# Nanobody variants against a TraR/DksA family regulator

The target is a TraR/DksA family transcriptional regulator from Myxococcota.

Target sequence: MADKKNTTEASEDLDAFEYEEEAELTREDISRLREKLHAERESVKARIERHMAEAMADTDNLPDEMDIATRQSEQAYILRLADKEKKLLREIDHALGKFERGSYGVCEGTGDPIGLKRLELRPWTRYSIEYKEQLEREKGRHR

Starting nanobody, numbered sequentially along the chain: QVQLVESGGGLVQPGRSLRLSCAASGYSLADDFGAWYRQAPGKQRELVASIDDDGDTYYADSVKGRFTISRDNGKNTVYLQMNSLKPEDTAVYYCNVFLADYWGQGTQVTVSS

All structures and binding outcomes here are computational estimates, and none has been measured.

## The three CDR loops

Evaluating L99I suggests poorer predicted binding to the target. The replacement moves a side-chain branch closer to the CDR3 backbone, but neither the starting nanobody nor the variant docks reliably, so contacts cannot explain the result.

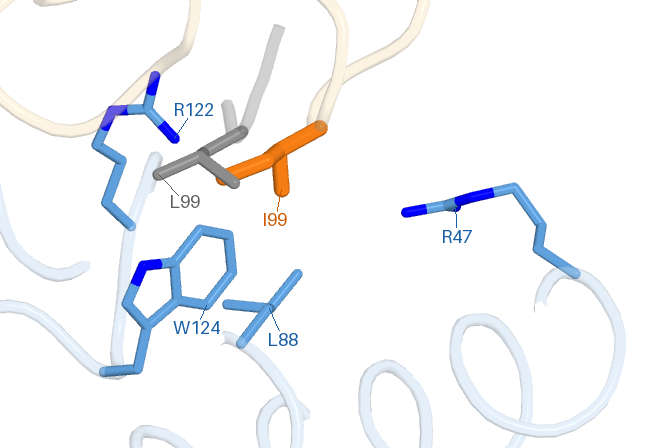
L99I near target Arg47, Leu88, Arg122 and Trp124, with the old side chain gray, the new one orange and target residues blue. Throughout, dashed lines are the polar contacts of just the one model drawn; the text goes by what most predictions agree on, which may be fewer bonds.

In the model, the Y27F+D31R+D52L+T57I variant seems to bind less strongly than the parent sequence. It removes two acidic side chains from CDR1 and CDR2 and adds a basic one, still without a dependable placement on the target.

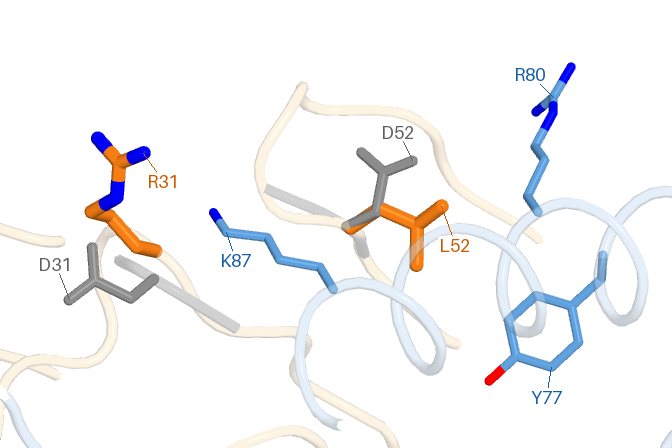
D31R and D52L near target Tyr77, Arg80 and Lys87, with the old binder laid onto the new pose.

If Y27R+D32Q+D53S+D56Y goes ahead, the parent sequence is expected to remain the better binder. Again the loops become less negative, though with the docking uncertain, charge is only a possible cause.

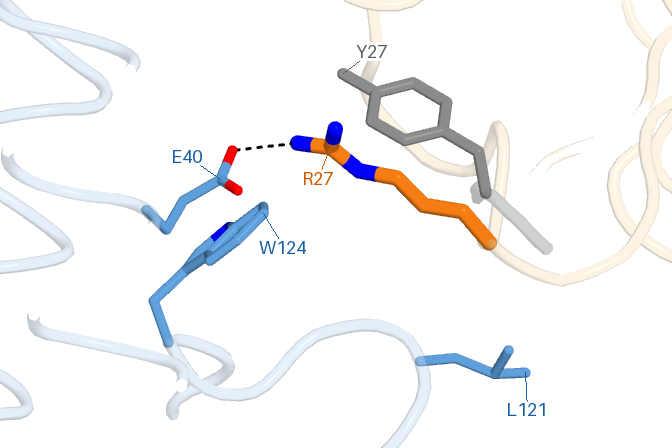
Y27R near target Glu40, Leu121 and Trp124, with the old binder laid onto the new pose.

When introduced into this binder, A100D impairs predicted binding. It puts a carboxylate in place of a CDR3 methyl group, so extra negative charge does not help everywhere. No trustworthy pose shows why.

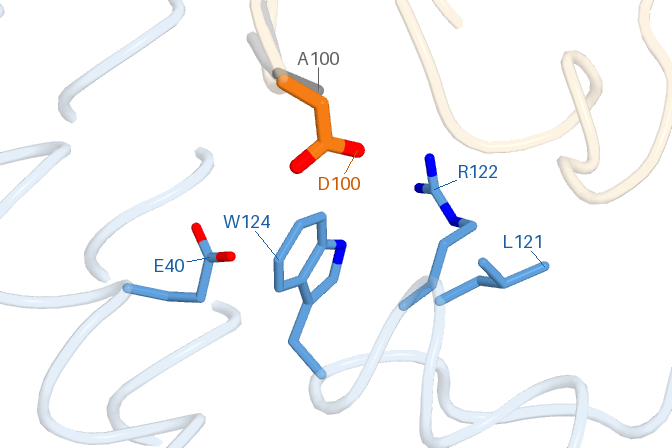
A100D near target Glu40, Leu121, Arg122 and Trp124, with the old binder laid onto the new pose.

For Y27W+D31Q+F98N+L99V, the computed verdict is destabilizing for binding. CDR1 and CDR3 change together and the placement stays unresolved, so no single replacement can be blamed. The starting nanobody remains the parent sequence.

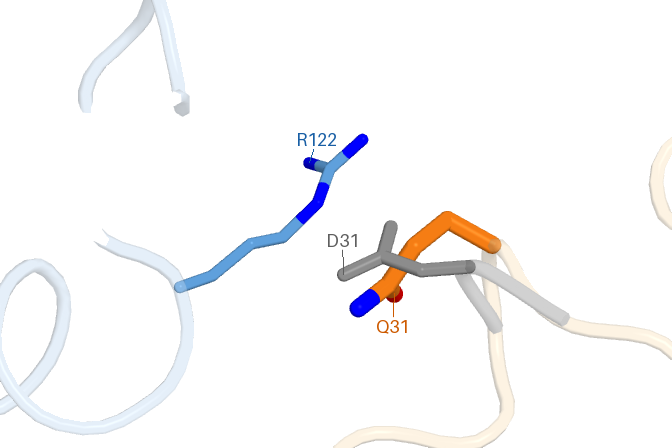
D31Q near target Arg122, with the old binder laid onto the new pose.

## Around CDR1

With S28W+A30S in the binder, predicted binding improves, and a well-defined pose appears. Binder Trp28 lies against target Lys132, Glu133 and Glu136, while Ser30 grazes Lys132 and Glu136. The broad indole plausibly covers the aliphatic stems of these helical residues as serine could not, although neither replacement is tested alone. Both carry forward.

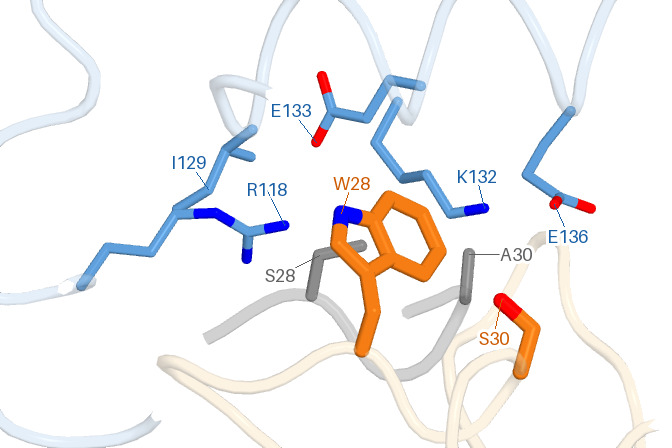
S28W+A30S near target Ile129, Lys132, Glu133 and Glu136.

Evaluating Y27R suggests much poorer predicted binding. Binder Tyr27 rests against target Arg122 in the parent sequence, whereas the variant has no reliable placement. An aromatic ring suits an arginine neighbor, and a second positive charge probably repels it.

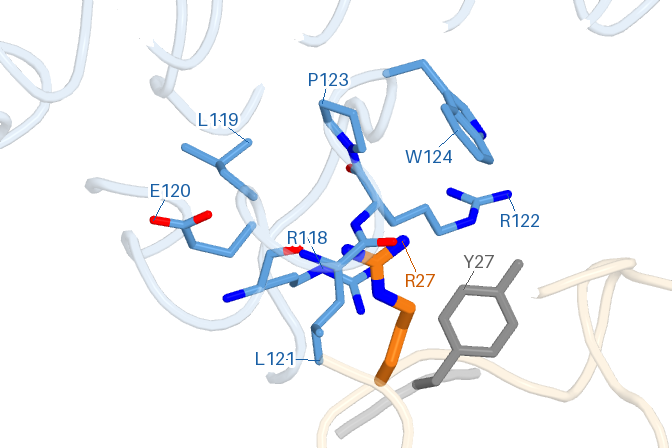
Y27R near target Arg118, Leu121, Arg122 and Trp124, with the variant laid onto the earlier pose.

The Y27N+S30N+D31S+F98W variant seems, by prediction, to bind less strongly than the parent sequence. Binder Asn27 gives up the packing against target Arg122, and Asn30 makes only glancing contacts. Binder Ser31 keeps neither Asp31's salt bridges to target Arg122 and Lys132 nor its backbone hydrogen bond. The pose shifts, taking binder position 98 from target His51, Leu81 and Glu85 to Leu121, Arg122 and Trp124. A new salt bridge from binder Asp32 to target Arg122 apparently fails to compensate.

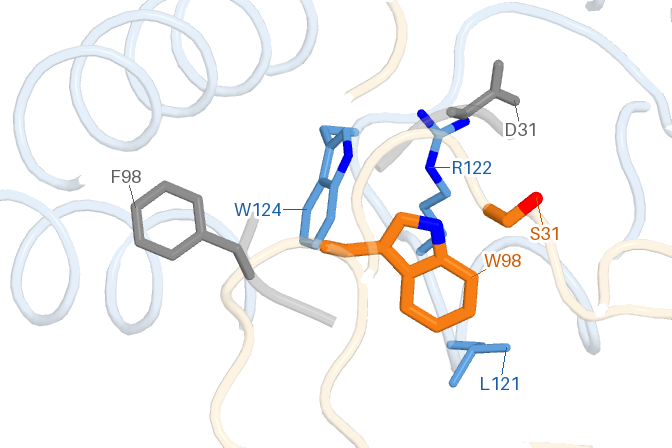
F98W and D31S with target Leu121, Arg122 and Trp124, the old binder laid onto the new pose.

If G26S goes ahead, the parent sequence is expected to be outperformed. Glycine and serine both merely brush target Leu121, so the contacts do not explain the gain. Serine may restrain the flexible CDR1 backbone. The replacement carries forward.

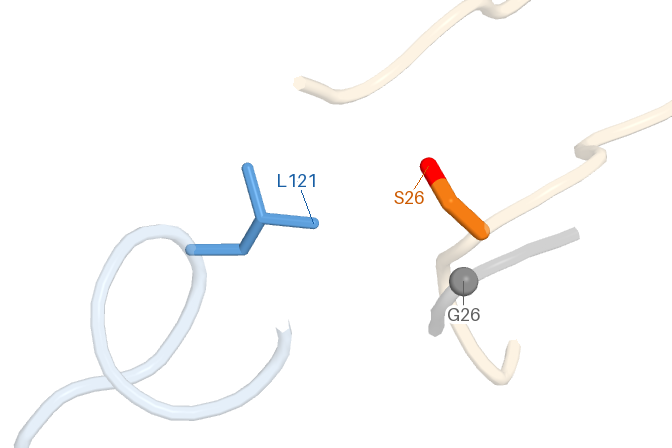
G26S beside target Leu121.

## CDR3 and its neighboring loops

When introduced into this binder, L99F has little effect on predicted binding. Binder Leu99 contacts target Leu88 and makes a backbone hydrogen bond to Arg47. The larger ring reaches target Lys84 as well as Leu88, but that bond disappears, as does one from binder Tyr102 to the backbone of target Leu121. Added packing may offset the lost bonds. Leucine stays.

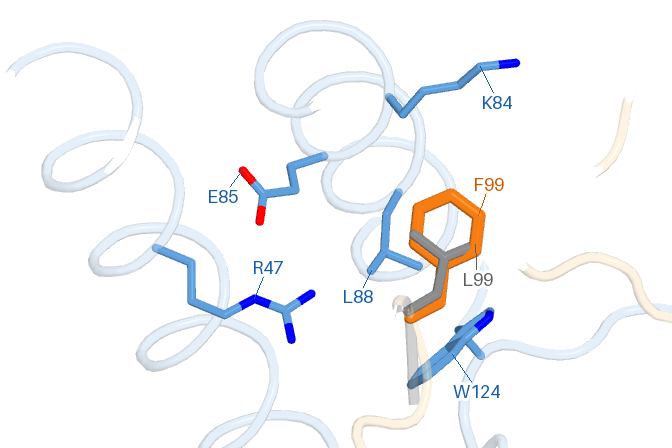
L99F among target Arg47, Lys84, Glu85, Leu88 and Trp124.

For Y27R, now on the parent sequence containing Ser26, the computed verdict is strongly destabilizing for binding. Binder Arg27 leaves tyrosine's partner, target Arg122, to lie against Ile129 and pair with Glu133. The pose shifts, costing binder Trp28 its contact with target Glu133, and binder Asp31 and Phe98 their backbone hydrogen bonds. New salt bridges, here and at binder Asp32, seem a poor exchange.

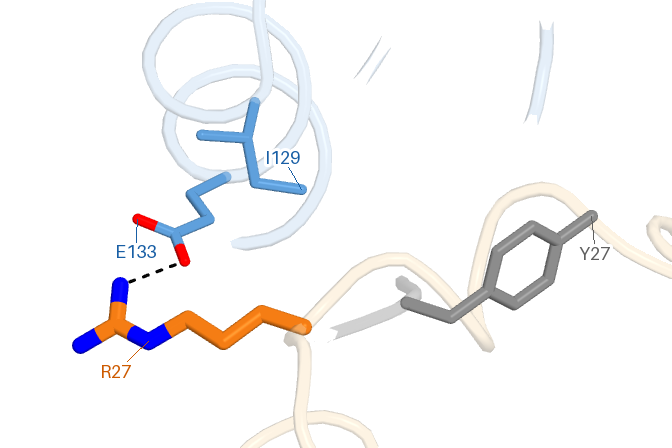
Y27R near target Ile129 and Glu133, with the old binder laid onto the new pose.

With Y27M+D52Y+D56Y+L99I in the binder, predicted binding worsens sharply and the docking becomes uncertain. The variant removes the ring beside target Arg122, alters the leucine against target Leu88, and puts bulky tyrosines where two aspartates lightly meet the target's Arg80 and Lys84 patch. Lost charge pairing and altered shape could both contribute.

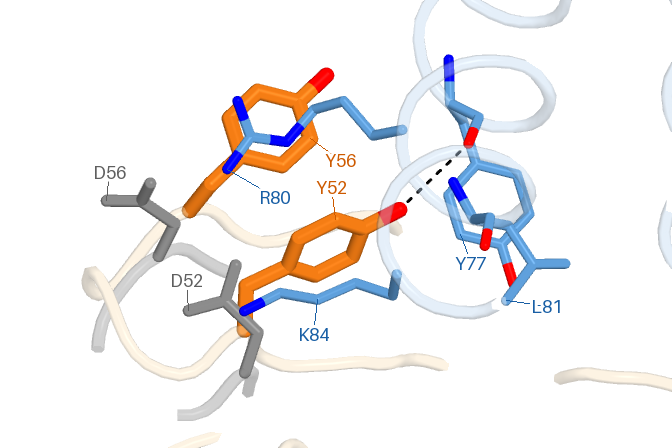
D52Y and D56Y near target Tyr77, Arg80, Leu81 and Lys84.

Evaluating D54Y+Y58I+F98K+A100I suggests far poorer predicted binding, again without a dependable pose. In the parent sequence, Asp54 forms a salt bridge with target Lys84, Tyr58 leans on target Tyr77, Phe98 covers target His51, Leu81 and Glu85, and Ala100 skims target Leu121 and Trp124. Losing the bridge or placing lysine near target Arg47 and Leu81 may be costly, but the effects cannot be separated.

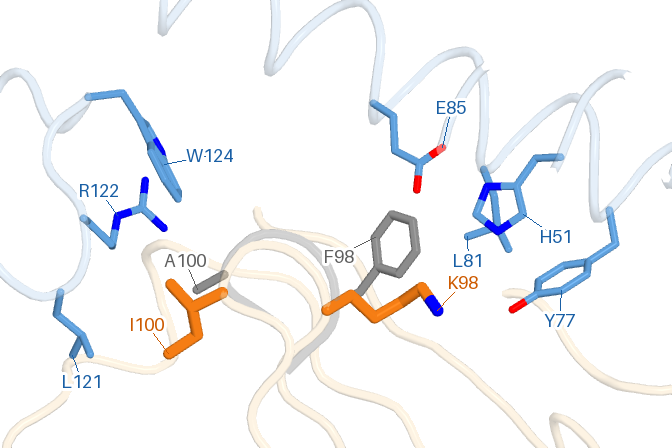
F98K and A100I near target His51, Leu81, Glu85, Leu121 and Trp124.

In the model, the F98V variant seems to bind more strongly than the parent sequence. Local contacts do not account for this: valine only grazes target Arg47 and Leu81, giving up phenylalanine's packing and backbone hydrogen bond. Binder Asp31 also loses a salt bridge to target Arg118, and Leu99 its packing against target Leu88. However, binder Ser50 now meets target Tyr77, and Thr57 gains a backbone hydrogen bond to target Arg80. A smaller nonpolar side chain may let CDR2 settle against that helix. Val98 carries forward.

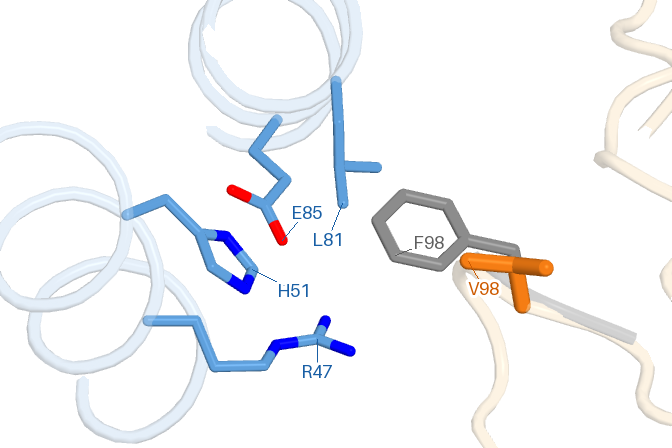
F98V near target Arg47, His51, Leu81 and Glu85.

If W28T+V98F+L99F+A100S goes ahead, the parent sequence is expected to be the far better binder. Binder Trp28 covers target Ile129 and Lys132, whereas threonine keeps Lys132 and hydrogen-bonds to target Arg118. The two phenylalanines add packing along target Leu81, Lys84, Glu85 and Leu88, but the backbone bond to target Arg47 goes, and binder Ser100 loosens alanine's contact with target Trp124. Given the earlier variants, losing Trp28 and restoring Phe98 are plausible causes. None of the four is kept.

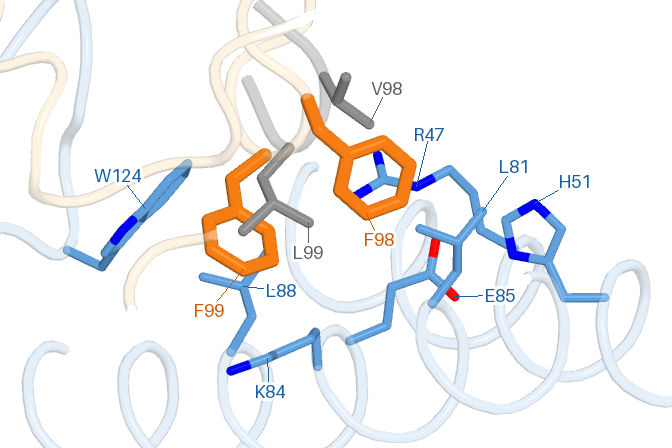
L99F and V98F near target Arg47, Leu81, Lys84, Glu85 and Leu88.

With L29F+F33V+G34I+D56I in the binder, predicted binding improves. Binder positions 29 and 34 make no lasting target contact before or after, so any effect may come through loop shape. Binder Val33 only skims target Tyr77, Leu81 and Lys84, where phenylalanine packed, and Ile56 lies against target Arg80 as aspartate did. Binder Asp52 gains a salt bridge to target Lys84 and Val98 closes onto target Leu81, while binder Thr57 and Asp61 lose hydrogen bonds. The gain belongs to the group, and all four are kept.

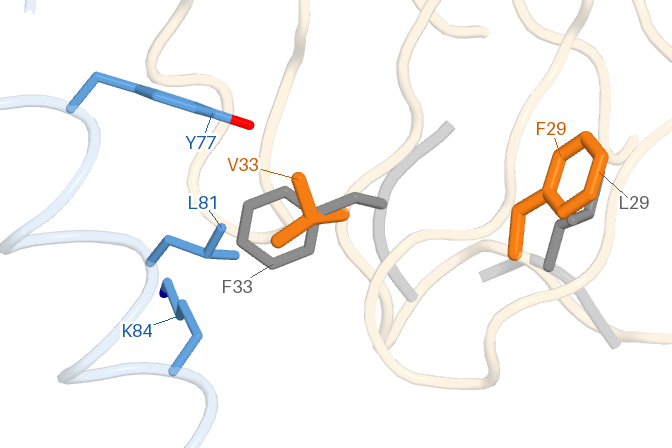
F33V and L29F with target Tyr77, Leu81 and Lys84.

## The whole interface

The best design carries G26S+S28W+L29F+A30S+F33V+G34I+D56I+F98V. Its interface is modelled with confidence, and it is predicted to bind far better than the starting nanobody.

Final sequence: QVQLVESGGGLVQPGRSLRLSCAASSYWFSDDVIAWYRQAPGKQRELVASIDDDGITYYADSVKGRFTISRDNGKNTVYLQMNSLKPEDTAVYYCNVVLADYWGQGTQVTVSS

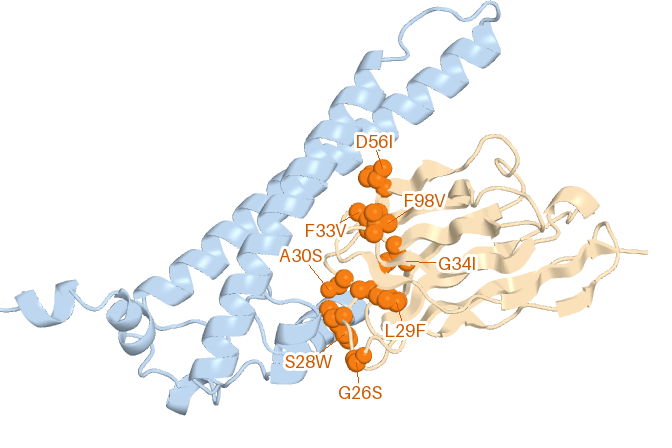
The final complex, with the target pale blue, the binder pale orange and side chains that differ from the start as orange spheres.

The predictions favor an aromatic CDR1, with binder Tyr27 against target Arg122 and Trp28 across target Lys132, Glu133 and Glu136. Beside them, a small polar Ser30 hydrogen-bonds to target Glu136, and an acidic Asp31 bridges target Arg122 and Lys132.

In CDR2 they favor acids at positions 52 to 54, facing target Arg80, Lys84 and Lys87, and a ring at 58 against target Glu74 and Tyr77. Position 56 need not be acidic. In CDR3 they favor modest nonpolar side chains: Val98 on target Leu81, Leu99 along target Lys84 and Glu85 with its backbone bonded to Arg47, and Ala100 on target Trp124. Binder Tyr102 adds packing and a hydrogen bond at target Leu121.

The clearest thing to avoid is arginine at binder position 27. Aspartate at 100 and combinations that strip the acids from positions 31 or 52 to 54 also fare poorly. Extra bulk at 98 or 99 brings no predicted benefit, even when it adds local contacts.